# Reading a Nanobody Interface on an Alistipes DUF1573 Protein

The surface covered by the nanobody consisted mostly of β-strands, with hydrophobic side chains set among charged ones. It belonged to a DUF1573 domain-containing protein from an unclassified Alistipes. All structures and binding effects described here were calculated, and only experiments could confirm them.

Target sequence: MHGSTDTLRFGRLGSGEIAVLRFQLENTSAKPLVILSTQRSCGCISLDHDAQPLAPGQARTLEMTFDSRGEYGWQLKRMDLILSGAQKPLRIFVEADIE

Starting nanobody: QVQLVESGGGLVQAGGSLRLSCAASGRTISDYDVGWFRQAPGKEREIVGAILRLGGRTYYADSVRGRVTISRDYAQNTVYLQMNSLKPEDTAVYYCAAPRQLGGYTRIIPENFAYWGQGTQVTVSS

The predicted pose of the binder on its target:
């Protein structure tokens, strides 16, 4: 995957705020791409995905959400996407500074 | 530009239920994140909840979590706020709103929302 960034930067959030950041997932392979599952380092981040295959050369907009309730200070989180046909997960870092 | 009109407010006894509607015109409501906000007399406008445009994920303020549900009806171009177990402290003017942002980032706070309805009054008596 070569989306728009390896790190999604939510910037400054007030504690108790919810924020959404959208990014592109592009299939640069020659075969259909399916997101099989996700694994996250924190329940504070979420990513909804469907199982519909992404054709070669196509891109799909995904939504990452950060729920800052109960969090304070600088945060670096990780979302791993398990992809069909890939030996390694696609790792997305999520950064925010919670006030 | 999207235009939003709230309806369904009124007077209800504590413990009751009410469904608010946010009808959209000019644009398709599902193209927007939609937030429900409320403002009680003498207080700042605060988030009640939101429904996101992709996937339809919902978020609710802690003060209402478990008591409200946000949903969409694509055929009627409308977003709903179902409120149950209403309390006197839920008395407020309720607004639906949508952001203008095109860059794909939205904090779910009133300052990031550009399109607002005129509001509908909800009054919960004890």

Numbering ran sequentially along each chain, without an antibody scheme. The binder's CDR3 paired its backbone with the target strand bearing Ile18, Val20 and Arg22. CDR2 reached toward target Asp48 and Glu63, and framework Asp62 formed a salt bridge with target Arg69.

Each design was compared with the reference, meaning the best design up to that point. Mutated residues always belonged to the binder.

## 1. Thr106→Val

In CDR3, Thr106 shared a backbone hydrogen bond with target Val20. The mutation was computed to be favorable, and this design became the reference. Valine kept the bond and added side-chain contact with Val20. Exchanging a hydroxyl for a methyl group probably suited that hydrophobic neighbor while preserving the branched shape that favors strands.

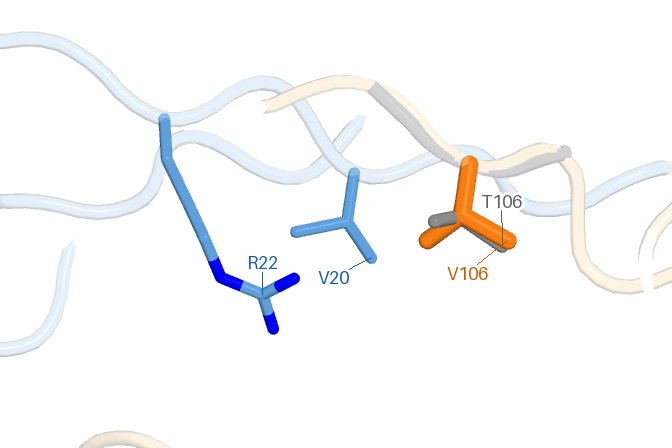
Thr106→Val near target Val20 and Arg22, with the old side chain gray, the new one orange and target residues blue. Throughout, dashed lines are the polar contacts of just the one model drawn; a bond that most other predictions lack is treated as absent in the text.

## 2. Arg57→Asn/Val106→Ala/Arg107→Lys

Arg57 in CDR2 touched target Ser46 and formed a salt bridge with Asp48. Val106 lay against target Val20, while Arg107 contacted target Leu13 and paired with Glu17. Predicted affinity fell sharply. Asn57 touched Asp48 without the charge pairing, Ala106 kept only its backbone bond, and Lys107 retained both of arginine's partners. The losses at 57 and 106 were plausible causes, though this design could not separate them.

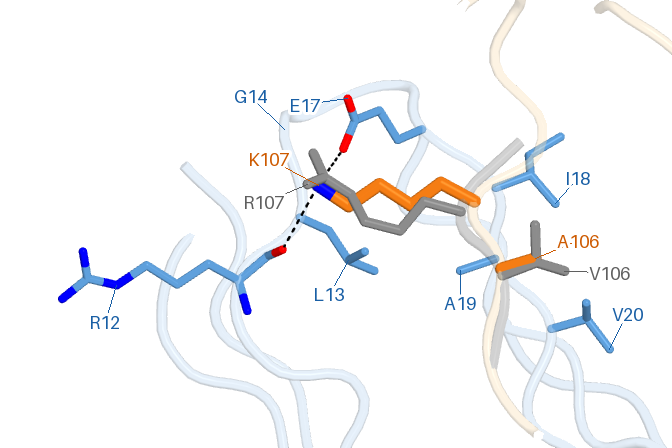
Arg107→Lys and Val106→Ala beside target Leu13, Glu17 and Val20.

## 3. Arg57→Asn

Here only Arg57, the partner of target Ser46 and Asp48, was replaced. The change was predicted to be deleterious. Asparagine still touched Asp48, but in this setting apparently gained nothing to offset the salt bridge. The drop was smaller than in design 2, suggesting that the CDR3 mutations there had added to the cost.

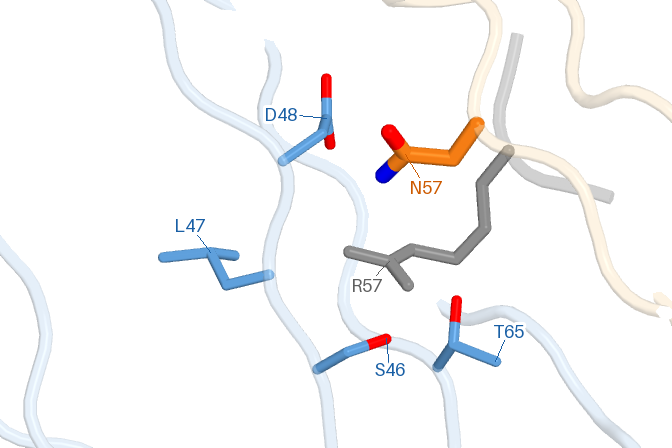
Arg57→Asn near target Ser46, Leu47 and Asp48.

## 4. Gly104→Asp/Tyr105→Phe/Ile108→Ala

Gly104 and Ile108 made backbone bonds with target Arg22 and Ile18, respectively, and Ile108 also leaned on Ile18. Tyr105 contacted target Phe10, Ala19 and Leu21 and hydrogen-bonded to the Phe10 backbone. Computed binding went down steeply, and the complex could not be modelled reliably. Removing a hydroxyl and a bulky side chain may have loosened CDR3, but no single mutation could be blamed.

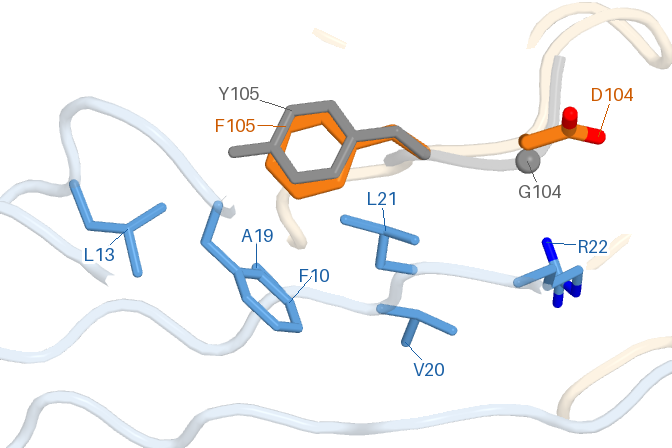
Tyr105→Phe and Gly104→Asp with target Phe10, Ala19, Leu21 and Arg22.

## 5. Asp33→Ile

Asp33 in CDR1 formed a salt bridge with target Arg22 but also sat near the like charge of Glu63. This design was expected to be a weaker binder. Isoleucine reached target Val20, and binder Arg53 paired with Glu63. Those gains apparently did not repay the lost salt bridge and the contacts given up by binder Leu54 and Val106.

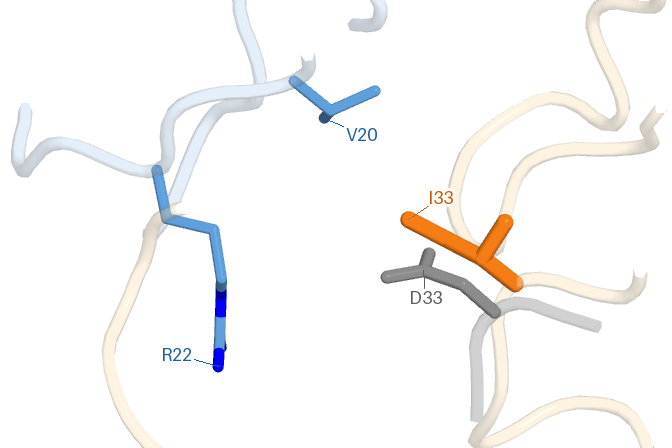
Asp33→Ile beside target Val20 and Arg22.

## 6. Arg53→Glu/Val106→Leu/Ile109→Arg

Arg53 in CDR2 rested against target Arg22 despite their shared charge. Val106 contacted target Val20, and Ile109 touched Glu17. The combination was computed to be unfavorable. Arg109 gained a salt bridge with Glu17, but Glu53 only grazed Arg22 and Leu106 lost side-chain contact with Val20. Binder Arg57 also switched from target Asp48 to Glu63. Better charge matching on paper may have been outweighed by poorer fit.

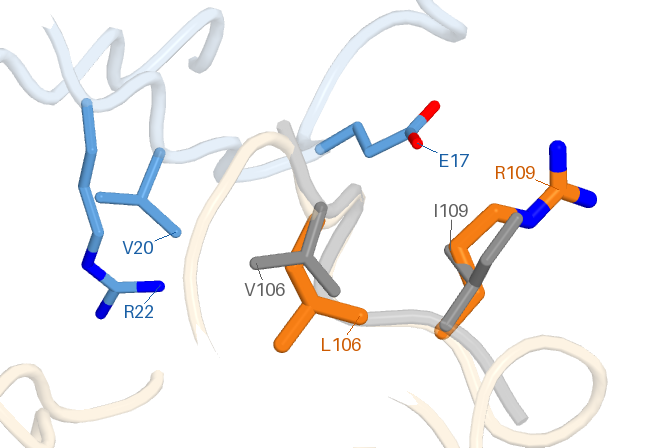
Val106→Leu and Ile109→Arg near target Glu17, Val20 and Arg22.

## 7. Tyr59→Arg

Tyr59 in CDR2 lay against target Ile18. With arginine there, predicted affinity fell. The new residue kept that contact and hydrogen-bonded to target Ser46 and Thr65, so the contacts did not explain the result. Possibly a rigid ring covered Ile18 better than a flexible, charged chain.

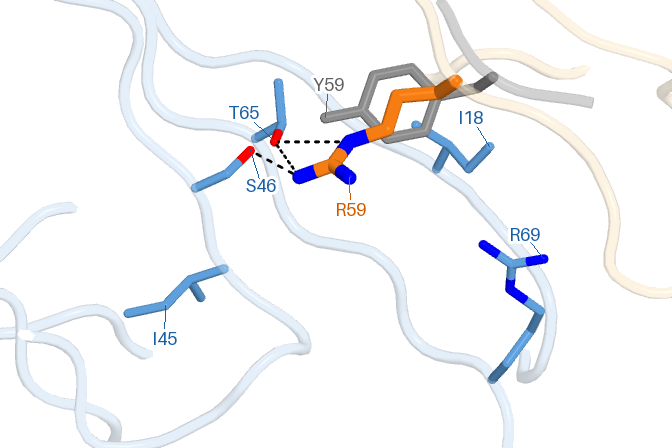
Tyr59→Arg among target Ile18, Ser46 and Thr65.

## 8. Asp33→Gln/Leu54→Asn/Gly55→Ser

Asp33 paired with target Arg22. In CDR2, Leu54 contacted target Arg22, Thr61 and Glu63, while Gly55 just brushed Asp48. These mutations were predicted to be strongly deleterious, and no dependable binding arrangement emerged. Losing a charge, a hydrophobic side chain and glycine's backbone freedom together may have been too disruptive.

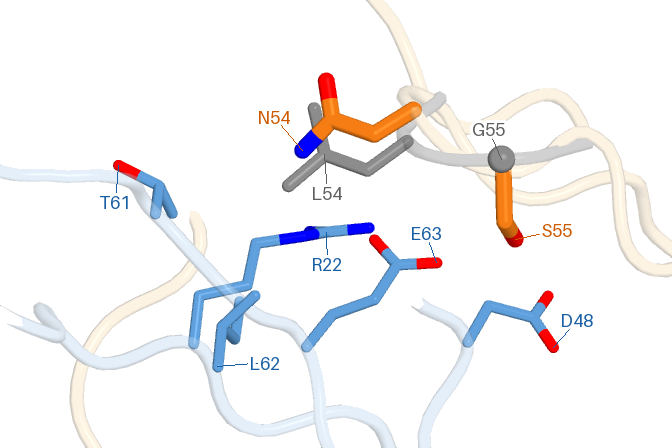
Leu54→Asn and Gly55→Ser, overlaid on the reference pose near target Arg22, Asp48, Thr61 and Glu63.

## 9. Leu102→Thr/Gly104→Asp/Ile108→Leu

Leu102 in CDR3 had no lasting target contact. Gly104 bonded to the backbone of target Arg22, and Ile108 met Ile18 through both backbone and side chain. Computed binding went up, making this the new reference.

Asp104 kept the backbone bond and added contact with Arg22, Leu108 preserved the Ile18 interactions, and Thr102 remained without a steady partner. Elsewhere, binder Arg57 traded its salt bridge with target Asp48 for one with Glu63, and Val106 lost side-chain contact with Val20. An acid near Arg22 plausibly helped, but no mutation was isolated. Asp104, also present in design 4, was evidently tolerable in this company.

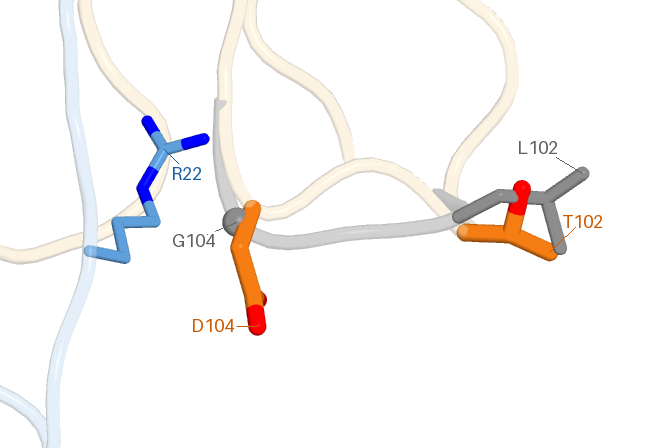
Gly104→Asp and Leu102→Thr with target Arg22.

## 10. Leu52→Asn/Arg53→Ala/Tyr105→Ile

Leu52 in CDR2 touched target Val20 and Glu63, and Arg53 lay against Arg22. Tyr105 covered target Phe10, Ala19 and Leu21. The result was expected to be a much weaker binder, and its placement on the target was uncertain. Reducing contact surface in two loops at once might have been responsible, but the individual effects were unknown.

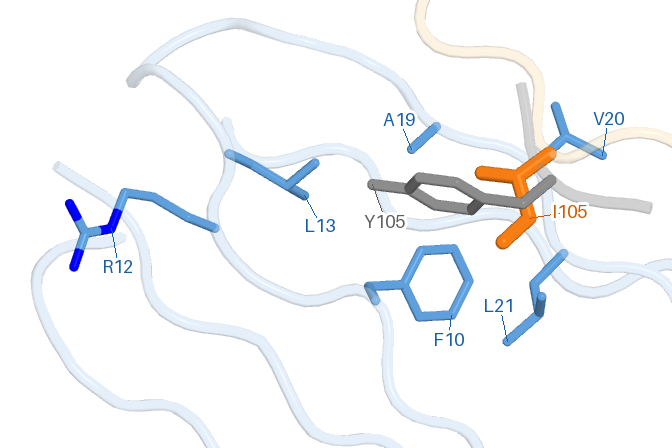
Tyr105→Ile, superimposed on the reference pose beside target Phe10, Ala19 and Leu21.

## 11. Asp33→Ile

In the updated reference, Asp33 still paired with target Arg22 and sat near Glu63. Its replacement was computed to be unfavorable. Ile33 contacted target Val20, while binder Leu52 and Leu54 shifted toward Asp48, giving up contacts with Glu63, Arg22 and Thr61. As in design 5, isoleucine alone seemed unable to make up for the salt bridge.

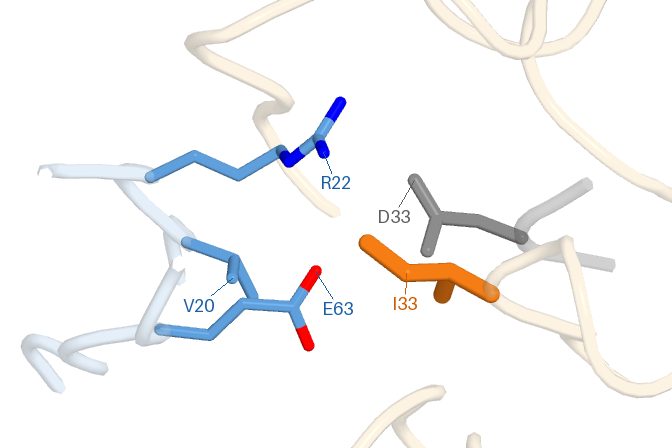
Asp33→Ile among target Val20, Arg22 and Glu63.

## 12. Arg57→Asn

Arg57 now hydrogen-bonded to target Ser46, touched Leu47 and Asp48, and formed a salt bridge with Glu63. Predicted affinity fell with this substitution. Asparagine kept contact with Asp48 and hydrogen-bonded to Glu63, probably a poor exchange for the charge pair and the Ser46 bond while the rest of the binder was unchanged.

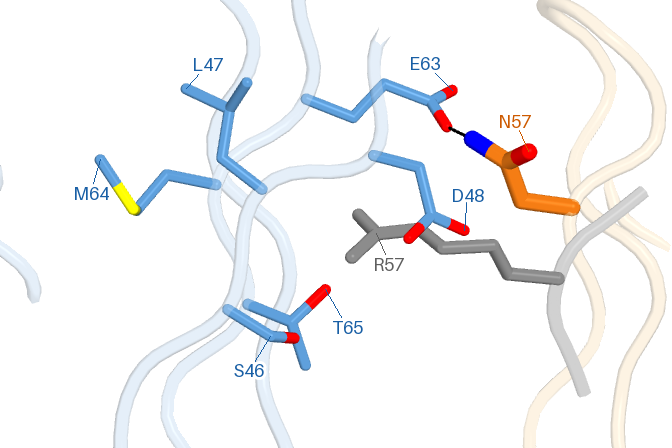
Arg57→Asn with target Ser46, Leu47, Asp48 and Glu63.

## 13. Asp33→Ile/Arg57→Asn/Tyr105→Ile

Asp33 and Arg57 held salt bridges with target Arg22 and Glu63, respectively, while Tyr105 covered target Phe10, Ala19 and Leu21. Together the mutations were predicted to be beneficial, and all three were carried into the reference.

Ile33 contacted target Val20 and Glu63, and Ile105 retained Phe10 and Leu21. Asn57 hydrogen-bonded to target Ser46, Leu47 and Asp48. Binder Arg53 left the like-charged Arg22 and bonded to Asp48 and Thr61.

Ile33 and Asn57 had each lowered predicted affinity alone, so their effects depended on context. The combination may have let CDR2 settle differently against the target. Ile105 was never tested alone, and its share remained unknown.

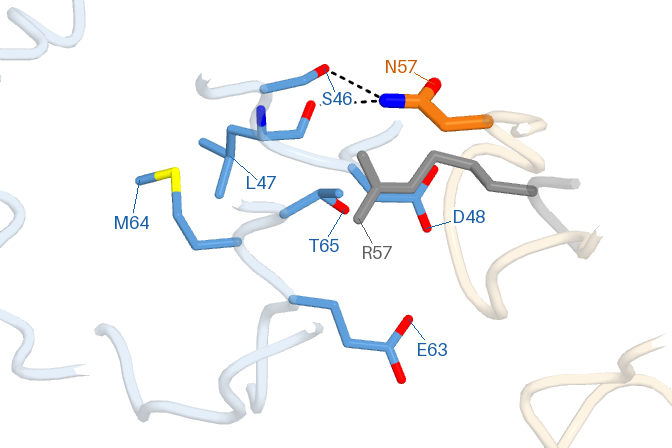
Arg57→Asn beside target Ser46, Leu47 and Asp48.

## 14. Pro99→Leu/Arg107→Lys/Leu108→Ile

Pro99 in CDR3 lightly touched target Arg22. Arg107 contacted target Leu13 and paired with Glu17, and Leu108 lay along Ile18. Computed binding went down markedly. Leu99 had no steady partner, Lys107 kept the salt bridge but lost Leu13, and Ile108 added contact with Val20. Binder Arg53 also lost bonds to target Thr61 and Glu63 and returned toward Arg22. Removing proline's constraint may have altered the loop, although lysine had also appeared in the steep predicted decline of design 2.

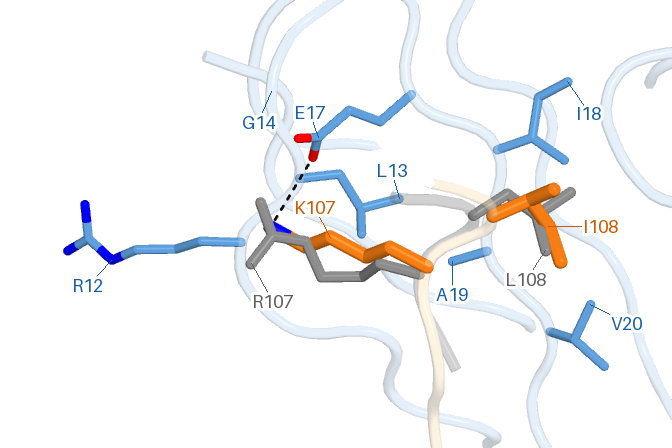
Arg107→Lys and Leu108→Ile near target Leu13, Glu17, Ile18 and Val20.

## 15. Ile109→Glu

Ile109 made only marginal contact with target Glu17. The glutamate variant was expected to be a weaker binder. It placed one negative charge beside another, and repulsion probably outweighed a new hydrogen bond from binder Arg107 to the backbone of target Arg12.

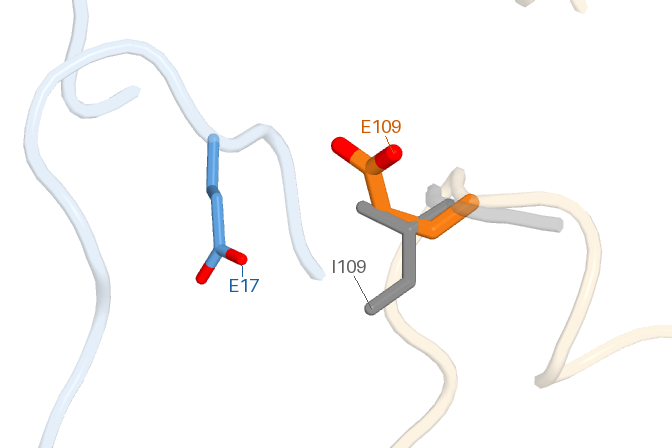
Ile109→Glu next to target Glu17.

## 16. Val106→Glu

Val106 was held to target Val20 by a backbone bond. This mutation was predicted to be deleterious. Glutamate kept the bond and formed a salt bridge with target Arg22, but the backbones of binder Arg100 and Thr102 lost their bonds to that arginine. The new charge pair seemed to compete with interactions the loop already provided.

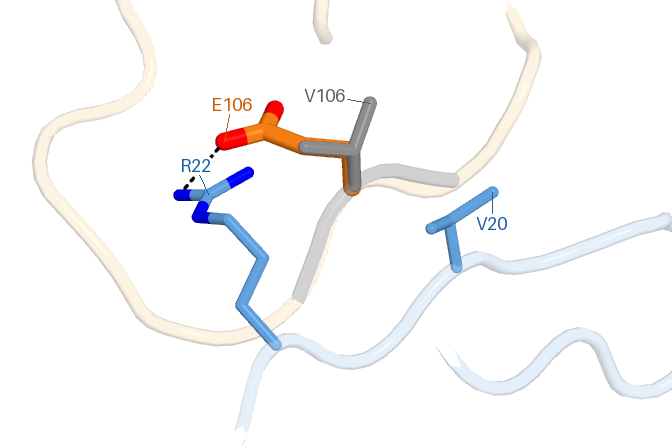
Val106→Glu with target Val20 and Arg22.

## 17. Leu52→Ile/Leu54→Ile/Ile105→Ser

Leu52 touched target Asp48. Leu54 bonded to Asp48 through its backbone and contacted Asp50 and Arg60, while Ile105 rested on target Phe10 and Leu21. Predicted affinity fell greatly, and the model gave no trustworthy placement. A small polar serine was probably ill suited to that hydrophobic patch, though altered branching in CDR2 could also have contributed.

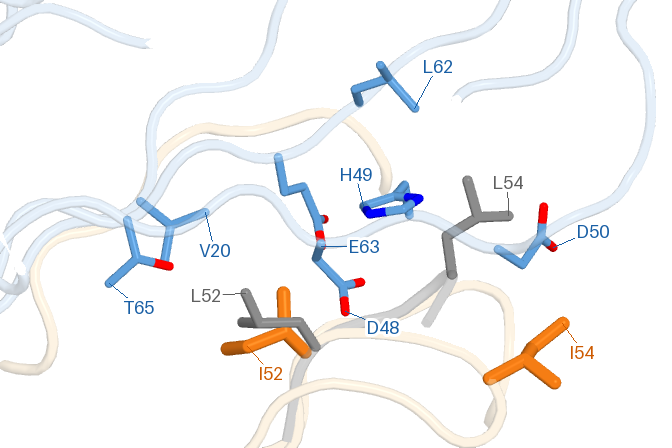
Leu54→Ile and Leu52→Ile, laid over the reference pose near target Val20, Asp48, Asp50 and Glu63.

## What the predictions favored at this surface

Design 13 was the best overall, with a confidently modelled interface and far better predicted binding than the start. It carried Asp33→Ile/Arg57→Asn/Leu102→Thr/Gly104→Asp/Tyr105→Ile/Val106/Leu108, the last two from Thr106→Val and Ile108→Leu.

Final nanobody: QVQLVESGGGLVQAGGSLRLSCAASGRTISDYIVGWFRQAPGKEREIVGAILRLGGNTYYADSVRGRVTISRDYAQNTVYLQMNSLKPEDTAVYYCAAPRQTGDIVRLIPENFAYWGQGTQVTVSS

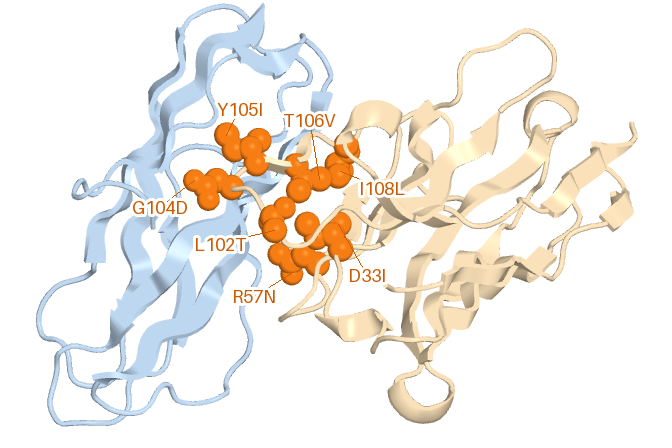
The final complex, with the target pale blue, the binder pale orange and side chains differing from the start as orange spheres.

The predictions favored a CDR3 that paired with the target strand through binder positions 104, 106 and 108, while the backbone of 100–103 held target Arg22. The preferred designs had hydrophobic side chains at 105 for target Phe10 and Leu21 and at 108 for Ile18. Valine was favored at 106, and Arg107 spanned target Leu13 and Glu17.

In CDR2, the final model relied on backbone bonds from positions 53–57 to target Asp48, a salt bridge from Arg53 to Glu63, and Tyr59 against Ile18. Framework Asp62 kept its pairing with target Arg69. Hydrophobic Ile33 and short, polar Asn57 were favored only when introduced together with Ile105.

The predictions argued against glutamate at 106 or 109 and arginine at 59. With less certainty, since the changes came in groups, they also disfavored small residues at 105 or 108, lysine at 107, and replacing the leucines at 52 and 54. An added salt bridge or hydrogen bond was no guarantee of better computed binding, particularly when it displaced existing contacts.